Designing a nanobody against a Trichococcus Ig-like domain-containing protein

The target is an Ig-like domain-containing protein from Trichococcus, possibly a single domain of it: MMLFGIIRVYENQLYLYRLTENHYKAQTLLAYTDYWLKEHNKESTPENRIVPASLSFDEGSVHCVADASGKVTATVTLQNAYSETLVVEILSPQ

The starting nanobody, numbered sequentially rather than by an antibody scheme: QVQLVESGGGLVQAGGSLRLSCAASRSITSPLLMGWYRQAPGKQRELVADIFKVGITVYADSVKGRFTIARDNAKNTAYLQMNSLKPEDTAVYYCNARWNGYDGLDLWGQGTQVTVSS

A model of the two together, with the target as the first chain:
Amino acid sequence: MMLFGIIRVYENQLYLYRLTENHYKAQTLLAYTDYWLKEHNKESTPENRIVPASLSFDEGSVHCVADASGKVTATVTLQNAYSETLVVEILSPQ
Amino acid sequence: QVQLVESGGGLVQAGGSLRLSCAASRSITSPLLMGWYRQAPGKQRELVADIFKVGITVYADSVKGRFTIARDNAKNTAYLQMNSLKPEDTAVYYCNARWNGYDGLDLWGQGTQVTVSS
Repeated sequence: MMLFGIIRVYENQLYLYRLTENHYKAQTLLAYTDYWLKEHNKESTPENRIVPASLSFDEGSVHCVADASGKVTATVTLQNAYSETLVVEILSPQ
Repeated sequence: QVQLVESGGGLVQAGGSLRLSCAASRSITSPLLMGWYRQAPGKQRELVADIFKVGITVYADSVKGRFTIARDNAKNTAYLQMNSLKPEDTAVYYCNARWNGYDGLDLWGQGTQVTVSS
């Protein structure tokens, strides 16, 4: 009984470490994607915005879907299939 | 004044390789981003590859695994190694360099023709 509980706790800790590592990697790629999108669109208009359908990194890819308002849904997928989503709002220049 | 000096390109057979170069002349500081876009006739300009000053790289899916972008920050120069070229890679390739966000320069090269024959 106690041995099975110890094994379950250990397995849960390993799962949390892998989830934390995946989350960190995903957040890093999303942060670069957010910066990249804003940098390439700092003077864009809704008609000429630069939003690639996907961006490929060594550690994964980011799929981007833009709506008409300039809101971009960026979904990162790591090579192990771990996935997260971030919404990037591309603001027009003043 | 800073200018982008592009070199490389030309005509190559399918399966061949080319190397493009882009130097930001007269710049004291390194660009935040350097990269290439391409435009084929009748199509919109599309991302090929981009590289941050810190060395993080971004590739279009269509070129990942075939193209490699690198940079030399001391020379303010980026390089695009294009391997396993396909006729679909035929386009004008434009170098782009961007310095710091809101107040930084954003420069485009005049373009370099790459033609891949079958």

All structures and binding effects described here are computed predictions, and none has been measured.

Step 1. The nanobody takes Phe52Pro in CDR2 and Gly104Lys in CDR3, and the predicted effect is negative. Neither it nor the starting design can be placed reliably on the target, so no contacts explain the result. Proline removes an aromatic ring and lysine replaces a flexible glycine, but their effects cannot be separated. The starting design remains the current lead.

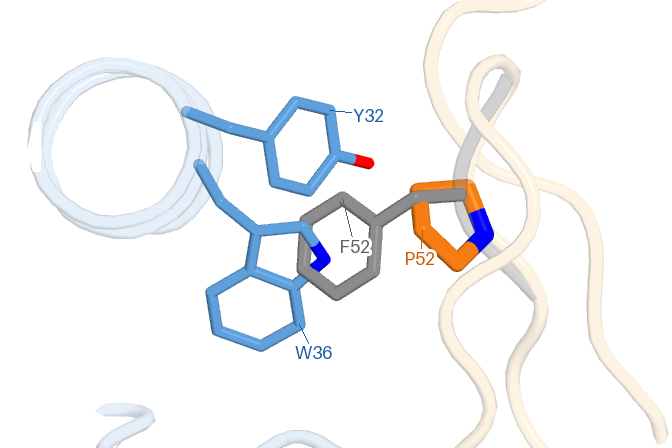
Phe52Pro near target Tyr32 and Trp36, with the old binder laid onto the new pose, the old side chain gray, the new one orange and target residues blue. Throughout, dashed lines are the polar contacts of just the one model drawn; some don't hold up in repeat predictions, and the text doesn't count them.

Step 2. Ile56Asn, in CDR2, is predicted to be deleterious and is dropped. It trades a greasy side chain for a polar amide, though the binding position is too uncertain to say what either one meets.

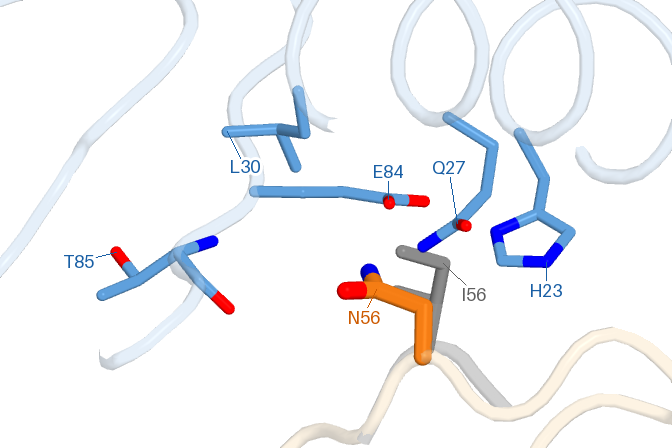
Ile56Asn near target His23, Gln27 and Leu30, with the old binder laid onto the new pose.

Step 3. With Ile56Thr, the nanobody is expected to be a weaker binder. Threonine keeps isoleucine's branched shape but is shorter and carries a hydroxyl. The pose is still unsettled, yet this result and the previous one suggest that position 56 prefers a nonpolar residue. Isoleucine stays.

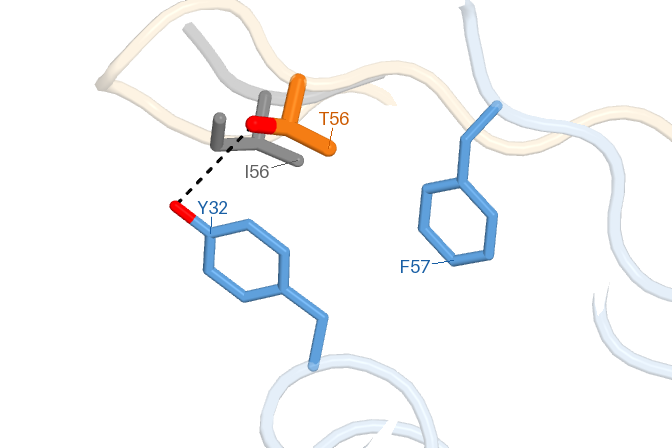
Ile56Thr with target Tyr32 and Phe57.

Step 4. Ile56Thr paired with Tyr102Trp in CDR3 is inferior to the current lead by the score. The larger ring does not rescue the threonine variant or give it a dependable pose, and both swaps are set aside.

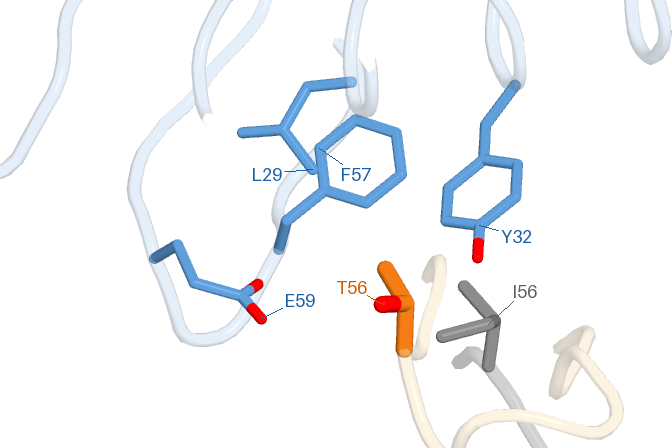
Ile56Thr with target Leu29, Tyr32, Phe57 and Glu59.

Step 5. Arg98Glu, in CDR3, is predicted to be damaging and is not kept. Reversing the charge could matter if this residue faces an acidic patch, but the models here are too uncertain to show that.

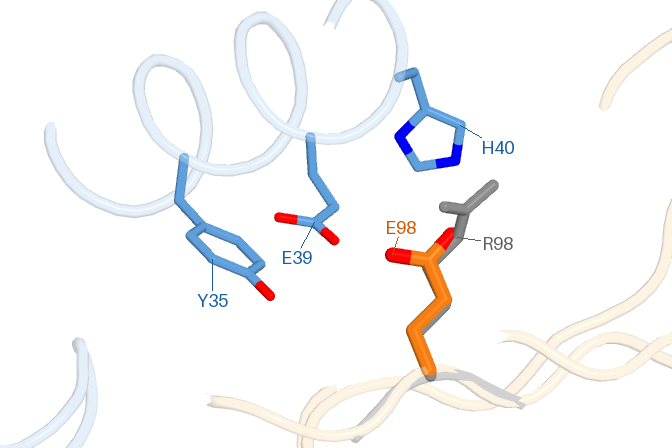
Arg98Glu near target Tyr35, Glu39 and His40, with the old binder laid onto the new pose.

Step 6. For Gly101Val, also in CDR3, the predicted effect is negative. Valine adds bulk and restricts the backbone, which may disturb the loop, although there are no trustworthy contacts to check this against. Glycine stays.

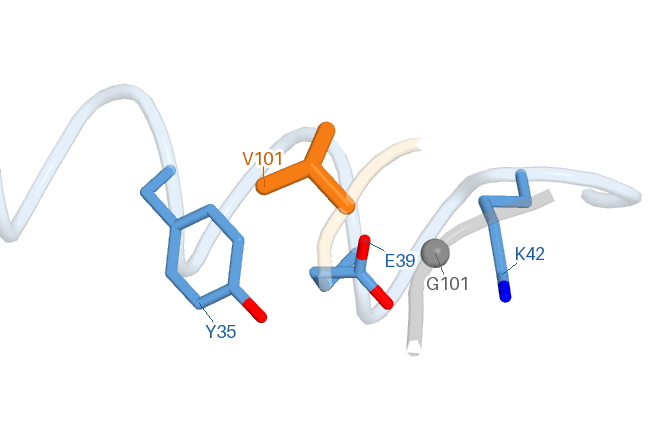
Gly101Val with target Tyr35, Glu39 and Lys42.

Step 7. Val58Ala in CDR2, together with Arg98Asn and Trp99Tyr in CDR3, is expected to give a weaker binder. All three side chains shrink and a positive charge goes, but the placement remains unclear and no one swap can be blamed. The starting design is still the current lead.

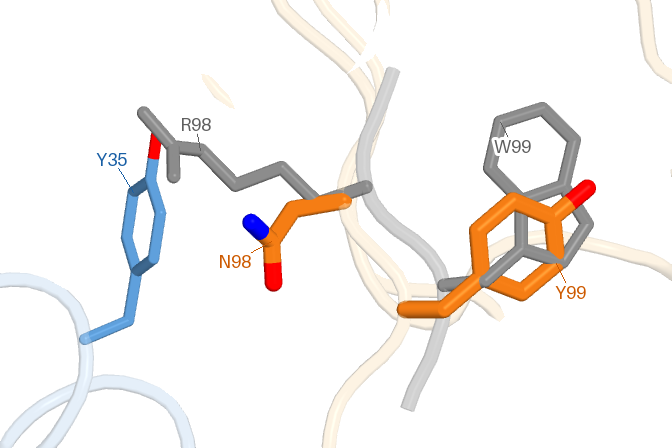
Arg98Asn and Trp99Tyr near target Tyr35, with the old binder laid onto the new pose.

Step 8. Thr57Ser, in CDR2, is predicted to be strongly beneficial. The nanobody now settles into a well-defined position, yet the new serine only grazes target Ser56 and Phe57, so its own contacts do not explain the gain. Losing a methyl group may let this stretch of backbone fit the target's strand more easily. This design becomes the current lead.

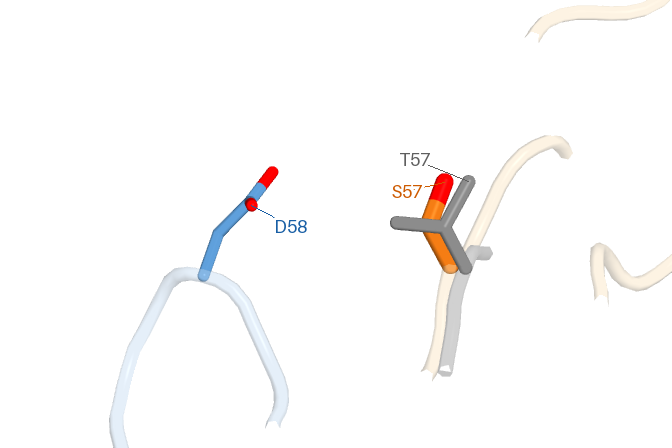
Thr57Ser with target Asp58.

Step 9. Tyr59His in CDR2, with Arg98Lys and Gly101Ser in CDR3, is expected to make a much weaker binder, and the defined pose is lost. In the current lead, Tyr59 forms a backbone-to-backbone hydrogen bond with target Ser56, while Gly101 has no lasting contact. Arg98 lies against target Glu39 and His40, hydrogen-bonding to the backbone of Glu39 and to His40. Lysine keeps the charge but lacks arginine's broad array of hydrogen-bond donors, a plausible cost that this combination cannot isolate. None of the swaps is kept.

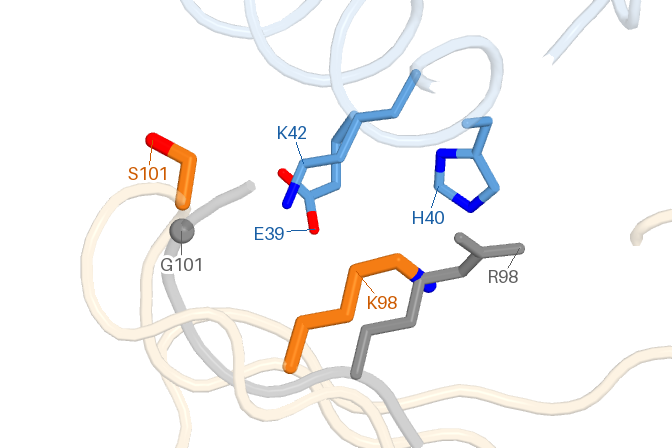
Arg98Lys and Gly101Ser with target Glu39, His40 and Lys42.

Step 10. The CDR2 swaps Asp50Tyr and Lys53Asn are predicted to be severely damaging, and the nanobody again loses its clear placement. Asp50 had been hydrogen-bonded to target Trp36, whereas Lys53 had no consistent partner. A small carboxylate suits the NH of a tryptophan ring, and a bulky tyrosine may crowd that spot. This makes position 50 the likelier cause, though both swaps are discarded together.

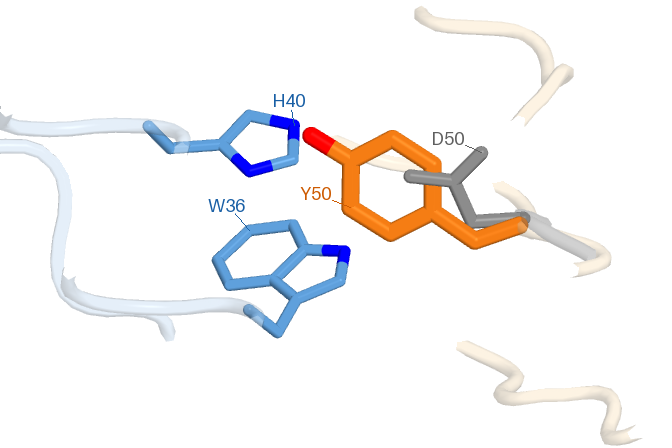
Asp50Tyr near target Trp36 and His40, with the variant laid onto the earlier design's pose.

Step 11. Ile56Val and Val58Leu in CDR2, plus Asp106Asn in CDR3, are expected to yield a stronger binder. Val56 keeps isoleucine's contacts with target Tyr32 and Phe57. The longer Leu58 still meets target Phe57 but exchanges Leu55 for Trp36, perhaps filling the space between the two rings better. Residue 106 has no steady contact in either form. Meanwhile, framework Lys64 gives up a hydrogen bond to the backbone of target Phe57 and forms a salt bridge with target Asp58. The credit cannot be divided, and all three swaps enter the current lead.

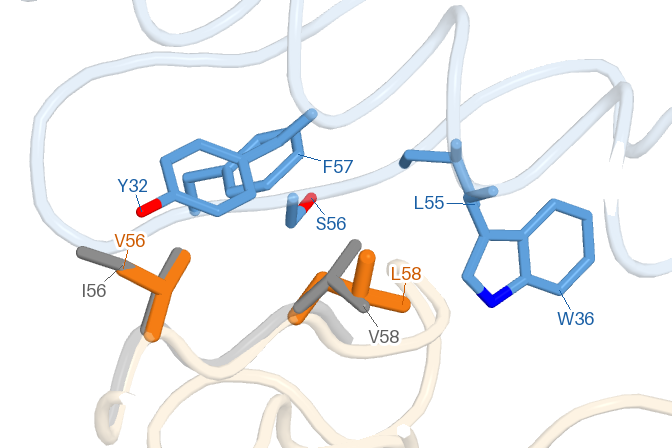
Val58Leu and Ile56Val with target Tyr32, Trp36, Leu55, Ser56 and Phe57.

Step 12. Asn100Asp, in CDR3, is predicted to be neutral. Asparagine hydrogen-bonds to target Tyr35, while the similarly shaped aspartate only brushes it here. That bond appears to contribute little in this setting, and the current lead is unchanged.

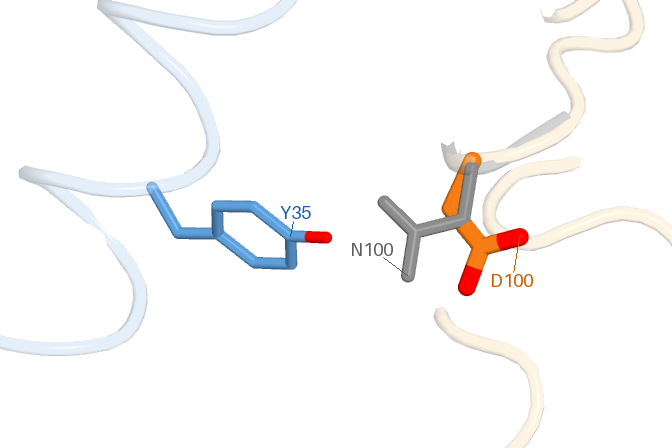
Asn100Asp with target Tyr35.

Step 13. For Leu32Phe and Leu33Tyr in CDR1, the predicted effect is strongly negative, and no reliable pose survives. The nanobody's Leu32 had rested against Tyr35 and Glu39 on the target's helix, and Leu33 against Trp36. Rigid rings may be too large for these spaces, though either swap could be responsible. Both leucines stay.

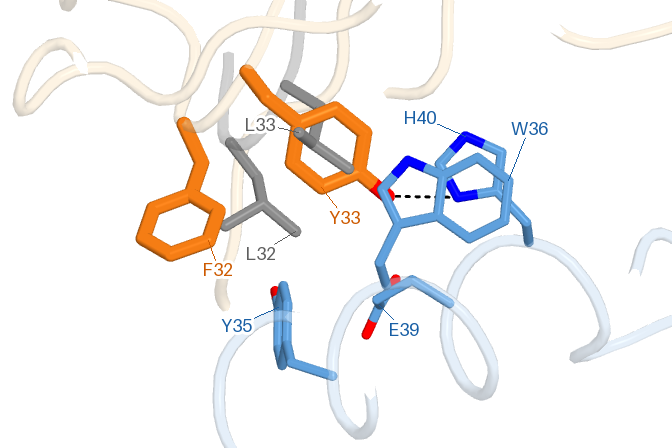
Leu33Tyr and Leu32Phe with target Tyr35, Trp36, Glu39 and His40.

Step 14. Leu33Thr in CDR1 with Gly101Ala in CDR3 is far inferior by the score, and its position on the target becomes uncertain. Threonine is shorter and more polar than the leucine that touched target Trp36. Gly101 only skimmed target Lys42, but its flexibility may matter, since every variant replacing it so far has fared worse. Both explanations fit, and neither swap is retained.

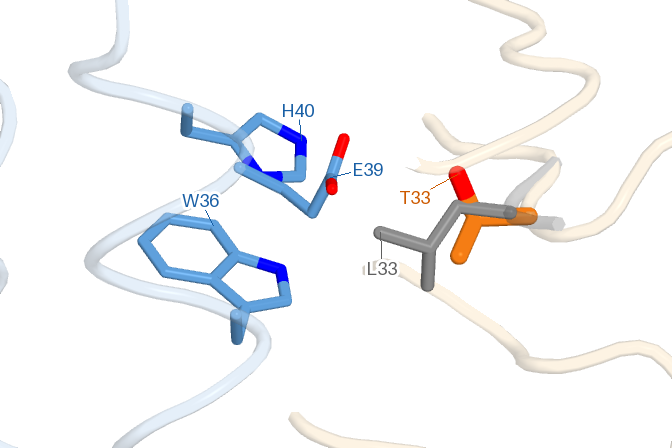
Leu33Thr with target Trp36, Glu39 and His40.

Step 15. Leu32Lys, Leu58Ile and Gly104Thr, one in each CDR, are predicted to be tolerated, with no real net change. Lys32 stays against target Tyr35, probably through its hydrocarbon stem, but loses Glu39. Ile58 keeps target Trp36 and Phe57 and adds Leu55, while Thr104 touches target Lys42 as lightly as glycine did. Elsewhere, the nanobody's Leu33 slips off Trp36. Gains and losses may be cancelling, and the current lead stands.

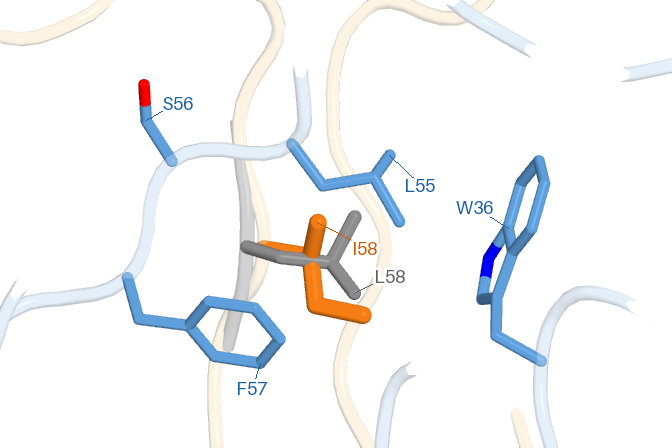
Leu58Ile with target Trp36, Leu55, Ser56 and Phe57.

Step 16. Leu32Ile in CDR1 with Asn100Asp in CDR3 is predicted to be advantageous. Ile32 keeps the contact with target Tyr35 and loses the one with Glu39, and this time Asp100 preserves the hydrogen bond to Tyr35. Because Asn100Asp alone was neutral in step 12, the gain probably comes from isoleucine or from the pairing. Its branched shape may seat Tyr35 better for the aspartate. Both swaps join the current lead.

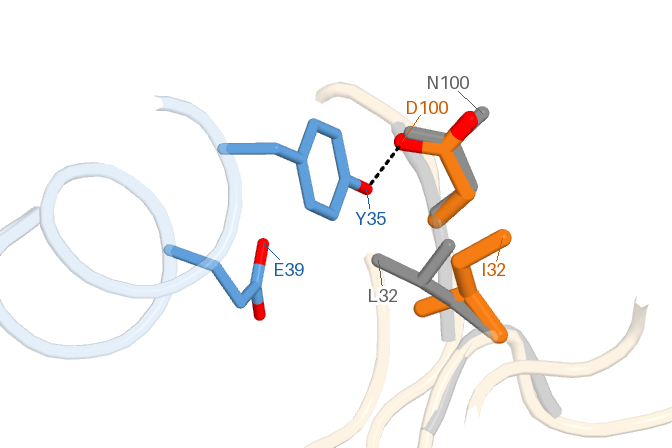
Leu32Ile and Asn100Asp with target Tyr35 and Glu39.

Step 17. With Arg98Tyr in CDR3, the nanobody is expected to be a far weaker binder. Tyrosine still lies against target Glu39 and His40, but arginine's hydrogen bonds to both are gone, as is the salt bridge it makes with Glu39 in the current lead. Asp100 also loses its bond to target Tyr35. New contacts, from Leu33 to target Glu39 and from Asp50 to target His40, do not compensate. Filling the space is apparently not enough without arginine's charge and hydrogen bonding, so arginine stays.

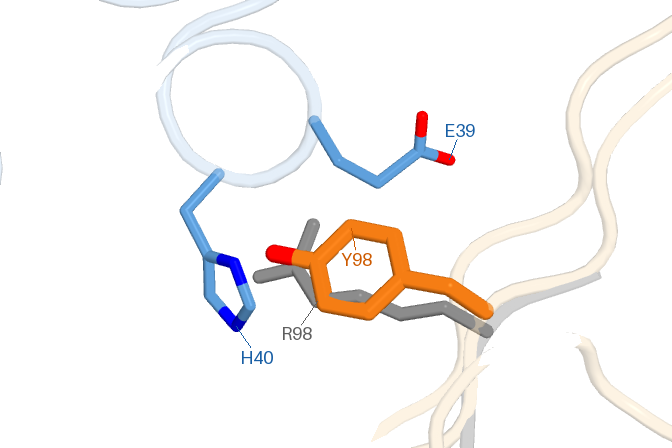
Arg98Tyr with target Glu39 and His40.

Step 18. Ile32Leu, Val56Ile and Leu58Val restore the starting residues at these positions and are predicted to be deleterious. Leu32 regains target Glu39, and Ile56 keeps target Tyr32 and Phe57, but Val58 retreats from target Trp36 to Leu55 while still touching Phe57. Asp100 loses its hydrogen bond to target Tyr35, and Asp50 gains one to target His40. The result fits the idea that reaching Trp36 and supporting the Tyr35 bond both help, without isolating either. The reversions are dropped.

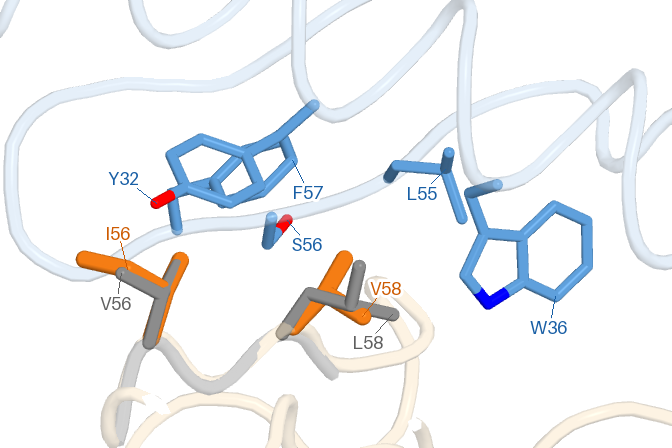
Leu58Val and Val56Ile with target Tyr32, Trp36, Leu55, Ser56 and Phe57.

The best design overall comes from step 16 and carries Leu32Ile, Ile56Val, Thr57Ser, Val58Leu, Asn100Asp and Asp106Asn. It has a confidently modelled interface and is expected to be a much stronger binder than the starting nanobody.

Its sequence is: QVQLVESGGGLVQAGGSLRLSCAASRSITSPILMGWYRQAPGKQRELVADIFKVGVSLYADSVKGRFTIARDNAKNTAYLQMNSLKPEDTAVYYCNARWDGYDGLNLWGQGTQVTVSS

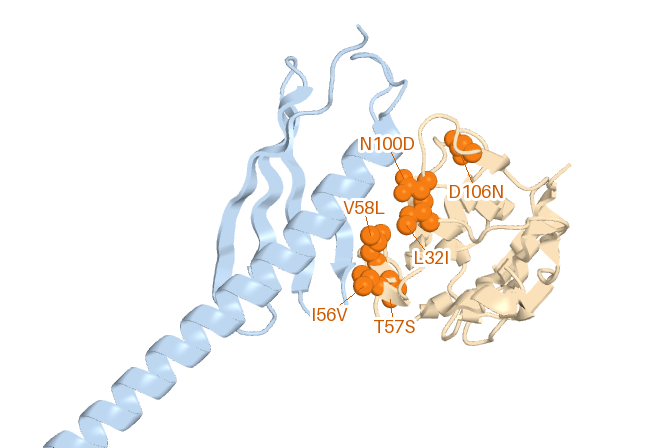
The whole final complex, with the target pale blue, the binder pale orange and side chains that differ from the start as orange spheres.

What does this target want from a binder? The predictions favor nonpolar cover for its helical Tyr32, Tyr35 and Trp36 and the nearby Phe57. The nanobody's Phe52 meets all three helical rings. Around it sit aliphatic side chains: Ile32 on Tyr35, Leu33 and Leu47 on Trp36, Val54 on Tyr32, Val56 between Tyr32 and Phe57, and Leu58 long enough to span Trp36 and Phe57.

The predictions also favor well-matched polar partners, above all arginine at position 98 for target Glu39 and His40. The nanobody's Asp50 hydrogen-bonds to Trp36, Asp100 to Tyr35 and Tyr37 to His40. Along the target's strand, the nanobody's Tyr59 pairs its backbone with Ser56, Asp61 bonds to Ser54 and Ser56, and Lys64 forms a salt bridge with the adjoining Asp58. Serine is strongly preferred over threonine at binder position 57, despite making little contact.

The predictions argue against replacing the binder's Arg98 or Gly101 and against polar residues at position 56. With less certainty, because these swaps came in combinations, they also disfavor proline at 52 and bulky rings at 32, 33 and 50.